User: The target is a rhodanese-like domain-containing protein from an unclassified Fulvivirgaceae bacterium, possibly just one domain of it.

Target sequence: MIKYNLKTVLLILGVIFGYCNSAKAQSIVESVTAKELNGILEKTTDVQILDVRRPTEIVTGKIPGAANIDVAEDEFWNKFKELDKDKVYYVYGNTEGKGTSAARVMKQLGFKYVYNLKGGLKEWKSNGFELE

Starting antibody Fv: VH: EVQLLESGGRLVQPGGSLTLSCAASGFTFRDYEMSWLRQAPGKGLEWVSGIQGYYGRTYYAASVKGRFTISRDNSKNTLYLQMNSLTADDTAVYYCAKMSRDILIRNTFDYWGQGTLVTVSS VL: DIQMTQSPSTLSASVGDRVNITCRASQSVSSDFAWYQQKPGKAPKFLMYKYDRLATGVPSRFSGSGSGTEFTLTISSLQPDDFATYYCQHHRGLPYTFGQGTKVEIK

This is the structural model for those sequences.
């Protein structure tokens, strides 16, 4: 649906093209709260959690089951190329910024289901949830 | 090095019960999902049950659901399988397996024990 | 449940032969697919993941291909250590199921 509609929108280049490109480039990054993510982890297997912080930041703890993919490293693109873009991903940094940026890039790369953790790891810790 | 050692397999009468144990070492046990798998003599592999590390959620194959209970004691690095209402169809070598946490290979069984034989016969 | 069907069930080959083993899934498993090797009296050994990536310590004569519903394991030049039974597995969701196995034996 959206792929078909995008092609149609691109043929209408003026005002609509500008807004569609802006909306697509600024595609809404859907978010989950720490409570929602914790509930998902308690009820669901095979949850894809990405910690996009630097490795030095992870020594103080990460969300259980999270894989680290440092968005600041050159190998970032190589790691994302290998991921299954049809799976659901939950992405986070220390606060909201890195997670939102990583999620936006992943959507642009064709990942279908990407959610940012609202408030990042800081919010996760403030709720008293488990760290690994 | 990762090591998994199963024990408790023996001859049991139909309808009987048995608990298997798996001692784990060489990794942080509580961080990893663990599974039991089995292989009947001369047959292929069958996944039996799994248990999460942190949240402890358990999963069962339909053939054993309601009869088998997987559990773990993270303080002892030990995985358990309580088997009840055993039948001849449960005769197999039972393997303890560690599941990978790598995002690319999750839900694969990267290390296995040597297995313990359970024989169910009258 | 996703059924995994391997062919052939048994394959006779000589050292140096190129060997192909096929596994077919009853529905798409994308790349959530793995191969295991098992020798008589031993536990299975993790061989390949994502259908085409080698596990640690696996020789480069092993390779894999396919996607979705059909997958092939290839041994480019069979060695004595490769006579074993090979199992495919999907991990797309529960239950995880295995193929029935392909026994590679000496001709």
């Amino acid at each position: 649906m959206i792929k078909y509609n995008l092609k149609t929108v691109l043929l209408i280049l003026g005002v609509i093209f500008g807004y569609c490109n802006s909306a697509k480039a600024q595609s809404i990054v859907e978010s989950v709260t720490a409570k929602e993510l914790n509930g998902i982890l308690e009820k669901t297997t095979d949850v894809q959690i990405l910690d996009v912080r630097r490795p030095t930041e992870i020594v103080t703890g990460k969300i259980p089951g999270a894989a680290n993919i440092d968005v600041a490293e050159d190998e970032f693109w190589n790691k994302f190329k290998e991921l299954d873009k049809d799976k659901v991903y939950y992405v986070y940094g220390n606060t909201e910024g890195k997670g939102t940026s990583a999620a936006r890039v992943m959507k642009q790369l064709g990942f279908k289901y990407v959610y940012n953790l609202k408030g990042g790891l800081k919010e996760w810790k403030s709720n008293g949830f488990e760290l690994e | 090095e990762v090591q998994l050692l199963e024990s408790g397999g023996r001859l049991v009468q139909p309808g009987g019960s048995l608990t298997l144990s798996c001692a784990a070492s060489g990794f942080t046990f509580r961080d990893y999902e663990m599974s039991w798998l089995r292989q009947a003599p001369g047959k292929g592999l069958e996944w039996v049950s799994g248990i999460q590390g942190y949240y402890g959620r358990t999963y069962y194959a339909a053939s054993v659901k309601g009869r088998f209970t997987i559990s773990r004691d993270n303080s002892k690095n030990t995985l358990y399988l309580q088997m009840n209402s055993l039948t001849a169809d449960d005769t197999a070598v039972y393997y303890c397996a560690k599941m990978s946490r790598d995002i690319l290979i999750r839900n694969t069984f990267d290390y296995w024990g040597q297995g313990t034989l359970v024989t169910v016969s009258s | 449940d996703i059924q995994m069907t391997q062919s052939p069930s048994t394959l006779s080959a000589s050292v140096g032969d190129r060997v192909n083993i096929t596994c077919r899934a009853s529905q798409s498993v994308s790349s959530d697919f793995a191969w295991y090797q098992q020798k008589p009296g031993k536990a299975p050994k993790f061989l390949m993941y994502k259908y085409d990536r080698l596990a640690t310590g696996v020789p480069s004569r092993f390779s894999g291909s396919g996607s979705g519903t059909e997958f092939t394991l290839t041994i480019s030049s069979l060695q004595p250590d490769d006579f074993a039974t090979y199992y495919c597995q999907h991990h797309r969701g529960l239950p995880y199921t295995f193929g029935q196995g392909t026994k590679v034996e000496i001709k």

Where is the site?

Reply: It spans the target's helix and loop from Asn38 to Gln48, the region around Pro64, a mostly acidic stretch from Glu82 to Lys87, and the tail from Glu130 to Glu132. H: and L: mark the antibody's heavy and light chains, each numbered sequentially, and residues without a prefix belong to the target. All structures and binding effects here are computed, not measured.

User: The first trial changes H:tyrosine 59 to methionine and L:arginine 53 to asparagine. H:Tyr59 rests against Thr45, and L:Arg53 forms a salt bridge with Glu82. What happens?

Reply: Predicted binding is reduced, and the starting design remains the current lead. The variant has no reliable pose. Losing the salt bridge may matter, but the substitutions cannot be judged separately.

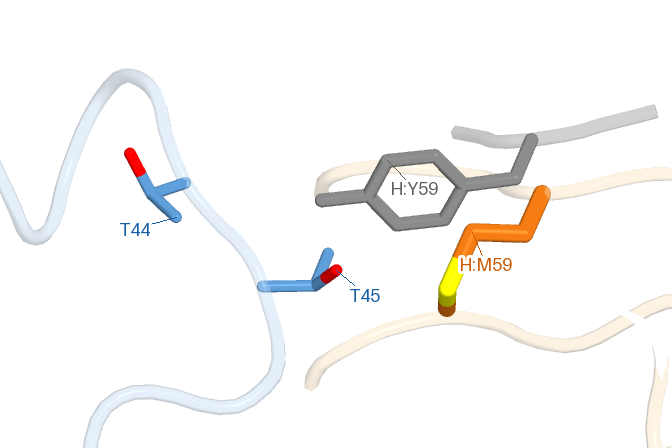
H:tyrosine 59 to methionine near Thr44 and Thr45, with the old side chain gray, the new one orange and target residues blue. Dashes in these pictures mark polar contacts in a single prediction; a bond that most other predictions lack is treated as absent in the text.

User: What about H:glutamine 52 to tyrosine with H:tyrosine 55 to glutamate? H:Gln52 grazes Leu41, Thr44 and Thr45, while H:Tyr55 hydrogen-bonds to Asn38 and lies against Leu41 and Glu42.

Reply: The predicted effect is strongly negative, and the placement is uncertain. Glutamate would put a negative charge beside greasy Leu41 and acidic Glu42, a plausible cost, though the new tyrosine may contribute.

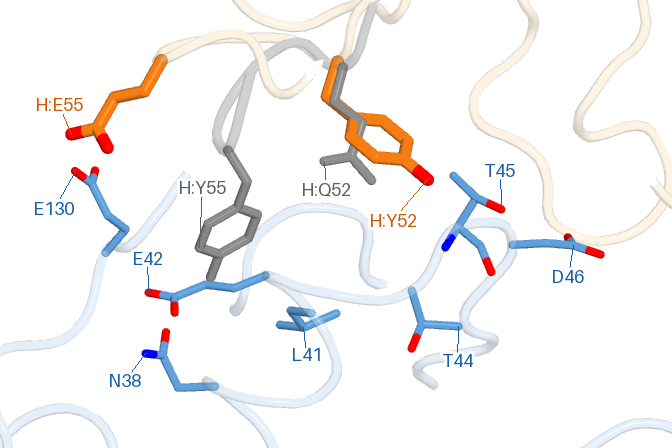
H:tyrosine 55 to glutamate and H:glutamine 52 to tyrosine, overlaid on the earlier pose near Asn38, Leu41, Glu42 and Thr45.

User: And H:glutamine 52 to tryptophan, plus H:leucine 104 to lysine? The leucine sits against Glu82.

Reply: Predicted binding is greatly reduced, with no dependable pose. A rigid ring may fit poorly at H:52, but neither aromatic appears without a second substitution.

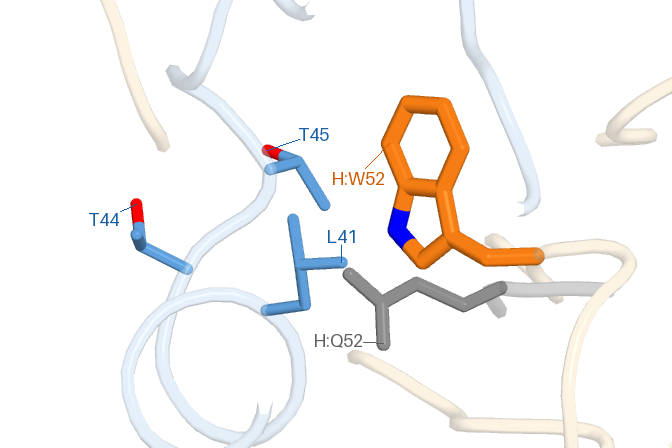
H:glutamine 52 to tryptophan, with Leu41, Thr44 and Thr45.

User: Next come H:arginine 101 to tyrosine and H:arginine 106 to lysine. H:Arg101 pairs with Glu132 near the like-charged Lys62, and H:Arg106 hydrogen-bonds to the backbone of Val47 and Gly65.

Reply: The pair has a large negative predicted effect and leaves the pose unresolved. Tyrosine cannot form the salt bridge, and lysine lacks arginine's broad fan of hydrogen-bond donors, so either could be responsible.

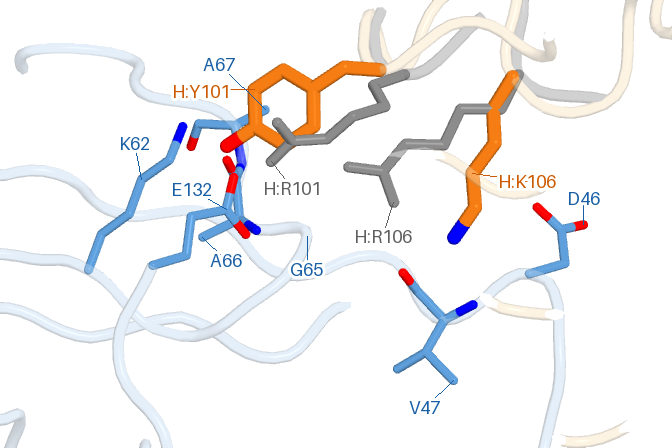
H:arginine 101 to tyrosine and H:arginine 106 to lysine, overlaid on the earlier pose near Val47, Lys62, Gly65 and Glu132.

User: How about H:arginine 106 to histidine with L:aspartate 32 to methionine? The aspartate bridges to Lys87 but lies near the like-charged Asp84.

Reply: Predicted binding is sharply reduced, and no trustworthy pose emerges. Histidine may be too short to reach the target's backbone, and methionine offers Lys87 no charge.

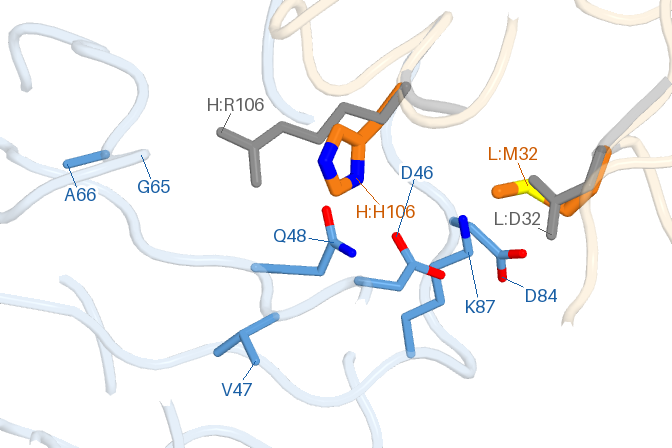
H:arginine 106 to histidine and L:aspartate 32 to methionine, overlaid on the earlier pose near Val47, Gly65, Asp84 and Lys87.

User: What does H:tyrosine 54 to tryptophan do? The tyrosine lies against Pro64 and Glu132.

Reply: Predicted binding is improved, making this the current lead. Tryptophan keeps those contacts and reaches Glu130, although H:Ile103 leaves Gln48. The broader ring probably covers more of the surface between the proline and the tail.

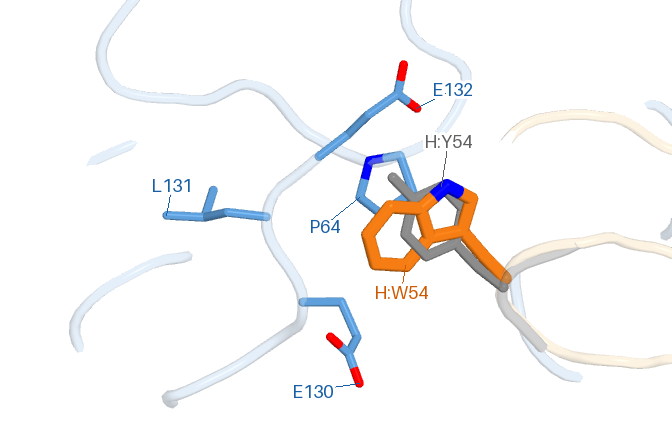
H:tyrosine 54 to tryptophan, with Pro64, Glu130, Leu131 and Glu132.

User: Now H:tyrosine 59 to aspartate, replacing the ring against Thr45?

Reply: The predicted effect is positive, and the aspartate joins the current lead. It only brushes Thr45. Elsewhere, H:Trp54 gains Leu131 and H:Ile103 gains Leu50, while H:Gln52 loses its packing on Thr45 and H:Tyr55 its bond to Asn38. These mixed shifts do not clearly explain the result.

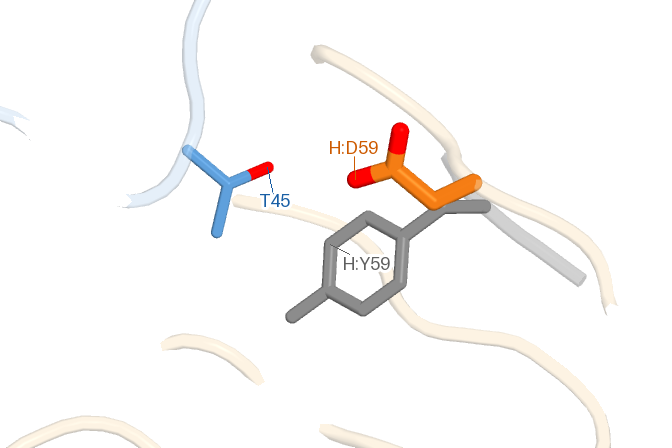
H:tyrosine 59 to aspartate, beside Thr45.

User: The next trial pairs H:glutamate 33 to aspartate with L:serine 30 to asparagine. The glutamate has no lasting target contact, and the serine just grazes Asp84.

Reply: Together they improve predicted binding and enter the current lead. L:Asn30 packs against Asp84 and hydrogen-bonds to it and Asp86, while H:Tyr55 gains a bond to the Pro64 backbone. H:Asp33 still makes no stable contact. An amide donating to carboxylates is a likely explanation, though its effect is not isolated.

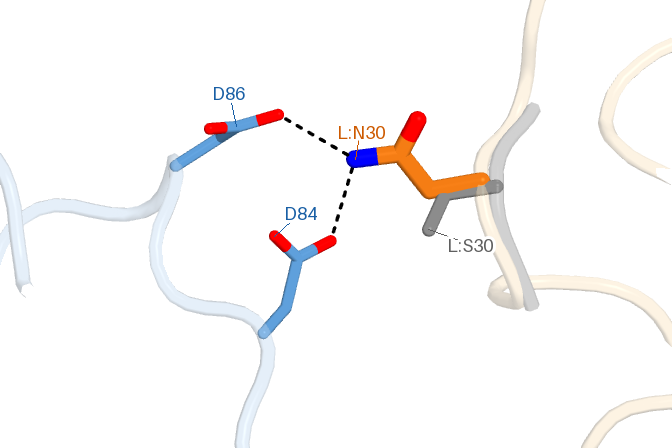
L:serine 30 to asparagine, with Asp84 and Asp86.

User: What about H:arginine 57 to lysine with L:aspartate 32 to serine, at the Lys87 salt bridge? The arginine bonds to the Lys43 backbone and lies along Lys43, Thr44 and Thr45.

Reply: Predicted binding is reduced, so both are set aside. Lysine still touches Lys43 and Thr44 but drops the backbone bond, and serine merely skims Asp84 and Lys87. H:Tyr55 also loses its Pro64 bond. A new salt bridge from L:Arg92 to Asp86 apparently cannot compensate.

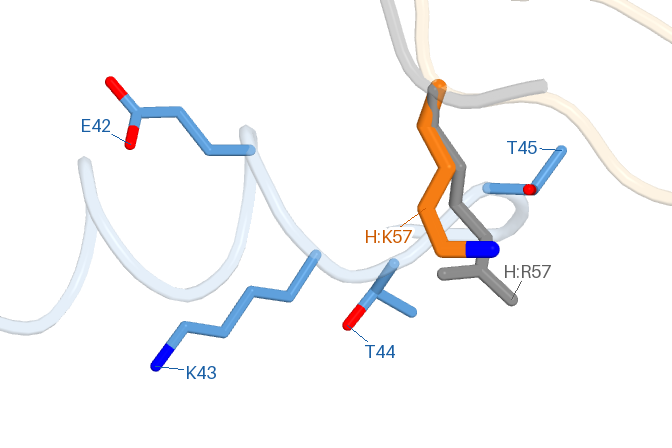
H:arginine 57 to lysine, along Glu42, Lys43, Thr44 and Thr45.

User: And H:arginine 30 to glutamine with H:asparagine 107 to lysine? In the current lead, H:Arg30 pairs with Glu130, and H:Asn107 lightly touches Thr45 and Asp46.

Reply: The predicted effect is heavily negative. Lysine gains a salt bridge to Asp46 and a bond to the Thr45 backbone, but glutamine lets go of Glu130. The backbone bonds from H:Arg106 to Val47 and H:Tyr55 to Pro64 also disappear. The new contacts seem to be worth less than those lost.

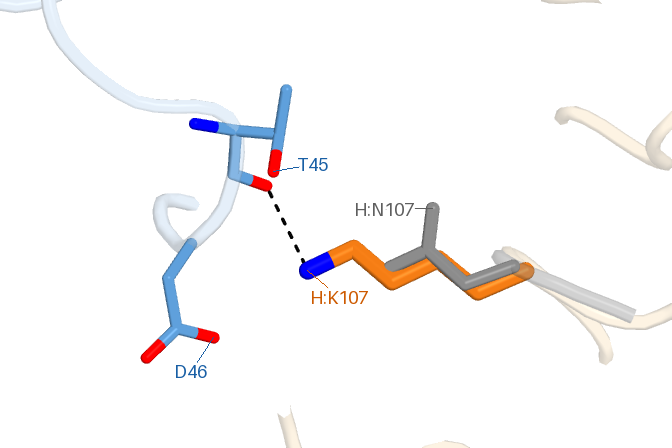
H:asparagine 107 to lysine, with Thr45 and Asp46.

User: Consider H:tyrosine 55 to isoleucine with H:arginine 101 to serine, at the Glu132 salt bridge. The tyrosine now covers Leu41, Glu42 and Pro64 and bonds to the proline's backbone.

Reply: Predicted binding is much reduced. Isoleucine keeps the packing but cannot make the hydrogen bond, serine loses steady contact, and H:Arg106 releases Val47. As with tyrosine at H:101, the missing bridge to Glu132 is a suspect.

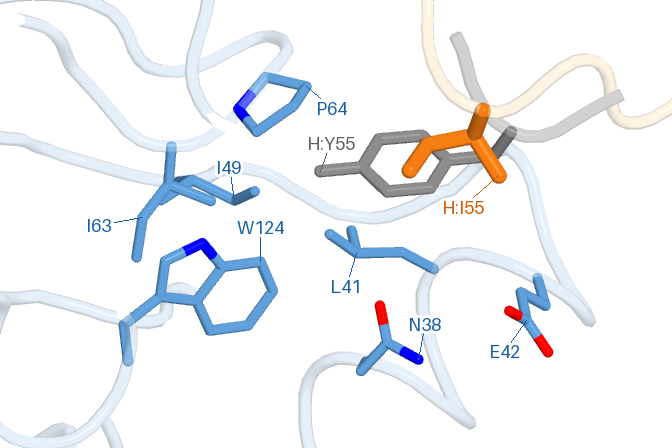
H:tyrosine 55 to isoleucine, near Leu41, Glu42 and Pro64.

User: What about H:glutamine 52 to arginine with H:arginine 57 to lysine? H:Gln52 now bonds to the Thr44 backbone, and H:Arg57 to that of Lys43.

Reply: Predicted binding is improved, and the current lead takes both. H:Arg52 bonds to the backbone of Leu41 and Thr44 and rests on Thr45. H:Lys57 lies along Lys43 and Thr44 and hydrogen-bonds to Thr45. The gain comes despite losing the H:Tyr55 bond to Pro64 and the packing of H:Asp31 on Glu132 and H:Ile103 on Leu50. Flexible arginine may reach carbonyls at the helix end that the aromatics could not, though credit belongs to the pair.

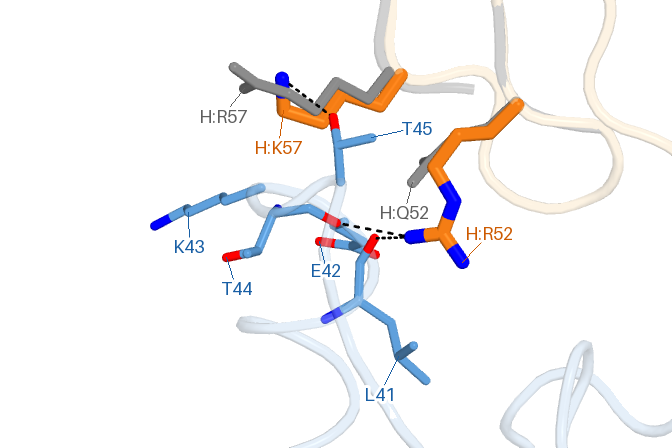
H:arginine 57 to lysine and H:glutamine 52 to arginine, along Leu41 through Thr45.

User: What does L:aspartate 32 to serine do alone? The aspartate still pairs with Lys87 beside Asp84.

Reply: Its predicted effect is strongly negative. Serine hydrogen-bonds to Asp84 but gives up the salt bridge, and L:Leu94 leaves Thr45, although H:Asp31 and H:Ile103 recover some packing. In this setting, the bridge appears to outweigh the repulsion from Asp84.

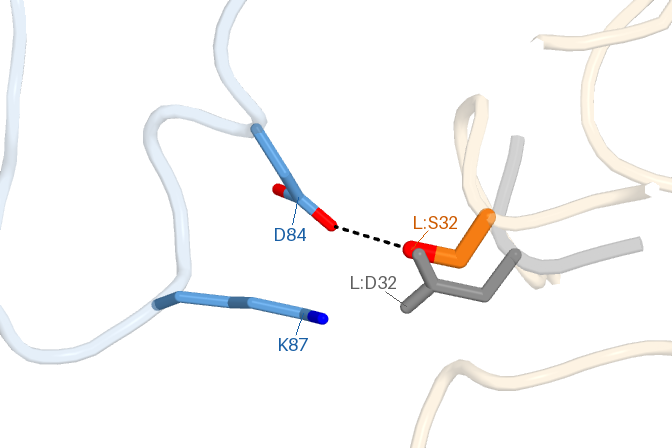
L:aspartate 32 to serine, with Asp84 and Lys87.

User: And L:tyrosine 96 to arginine? The tyrosine hardly reaches Thr45.

Reply: Predicted binding is essentially unchanged, so the current lead stays. Arginine forms a salt bridge with Asp46, perhaps offset by the cost of pulling water away from the charges.

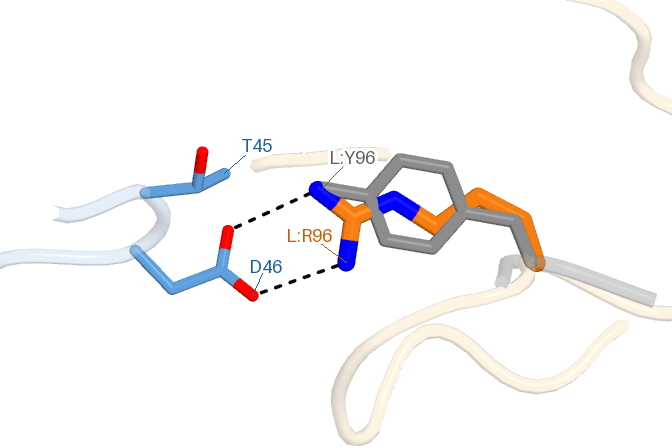
L:tyrosine 96 to arginine, with Thr45 and Asp46.

User: How about H:threonine 58 to glycine with L:aspartate 32 to serine? The threonine has no regular target contact, and the aspartate holds Lys87.

Reply: Predicted binding is about unchanged, and neither is kept. Serine again bonds to Asp84, while glycine grazes Glu42 and Lys43. H:Arg52 gains packing on Leu41 and a bond to the Val47 backbone, and H:Asp33 meets Thr45. Meanwhile H:Tyr55 leaves Pro64, and H:Lys57 leaves Lys43 and Thr44. Since serine alone is so costly, glycine appears to compensate, possibly by letting its loop resettle.

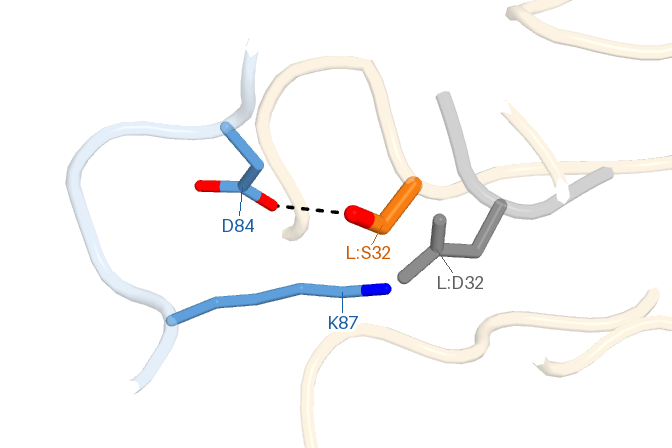
L:aspartate 32 to serine in the variant with H:Gly58, beside Asp84 and Lys87.

User: Which design is best overall?

Reply: The current lead, which carries H:Asp33, H:Arg52, H:Trp54, H:Lys57, H:Asp59 and L:Asn30. Its predicted binding is greatly improved over the start, and its interface is modelled with confidence.

Final sequences: VH: EVQLLESGGRLVQPGGSLTLSCAASGFTFRDYDMSWLRQAPGKGLEWVSGIRGWYGKTDYAASVKGRFTISRDNSKNTLYLQMNSLTADDTAVYYCAKMSRDILIRNTFDYWGQGTLVTVSS VL: DIQMTQSPSTLSASVGDRVNITCRASQSVNSDFAWYQQKPGKAPKFLMYKYDRLATGVPSRFSGSGSGTEFTLTISSLQPDDFATYYCQHHRGLPYTFGQGTKVEIK

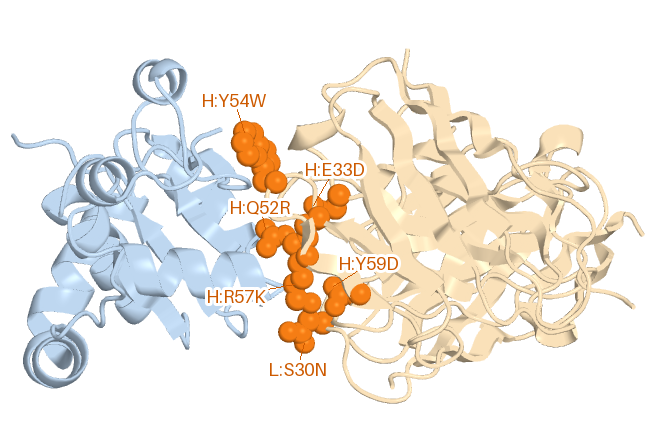
The final complex, with the target pale blue, the binder pale orange and side chains that differ from the start as orange spheres.

User: What does this target want from a binder?

Reply: The predictions favor a broad aromatic at H:54 over Pro64 and the tail, with H:Tyr55 against Leu41 and Glu42. Nonpolar H:Ile103 covers Ala67 and Leu83, and H:Leu104 rests on Glu82.

They also favor hydrogen-bonding side chains along the Leu41 to Val47 stretch: H:Arg52 and H:Arg106 to the backbone, and H:Lys57 and H:Asp59 to Thr45. L:Asn30 similarly suits Asp84 and Asp86.

Complementary charges complete the modelled interface: H:Arg30 with Glu130, H:Arg101 with Glu132, L:Arg53 with Glu82, L:Arg92 with Asp84, and L:Asp32 with Lys87.

The predictions argue against removing L:Asp32 without a compensating change. On the weaker evidence of paired substitutions, they disfavor aromatics at H:52 and replacing H:Tyr55, L:Arg53 or the arginines at H:30, H:101 and H:106. Adding a positive charge against Asp46 brings no predicted gain in either trial that includes one.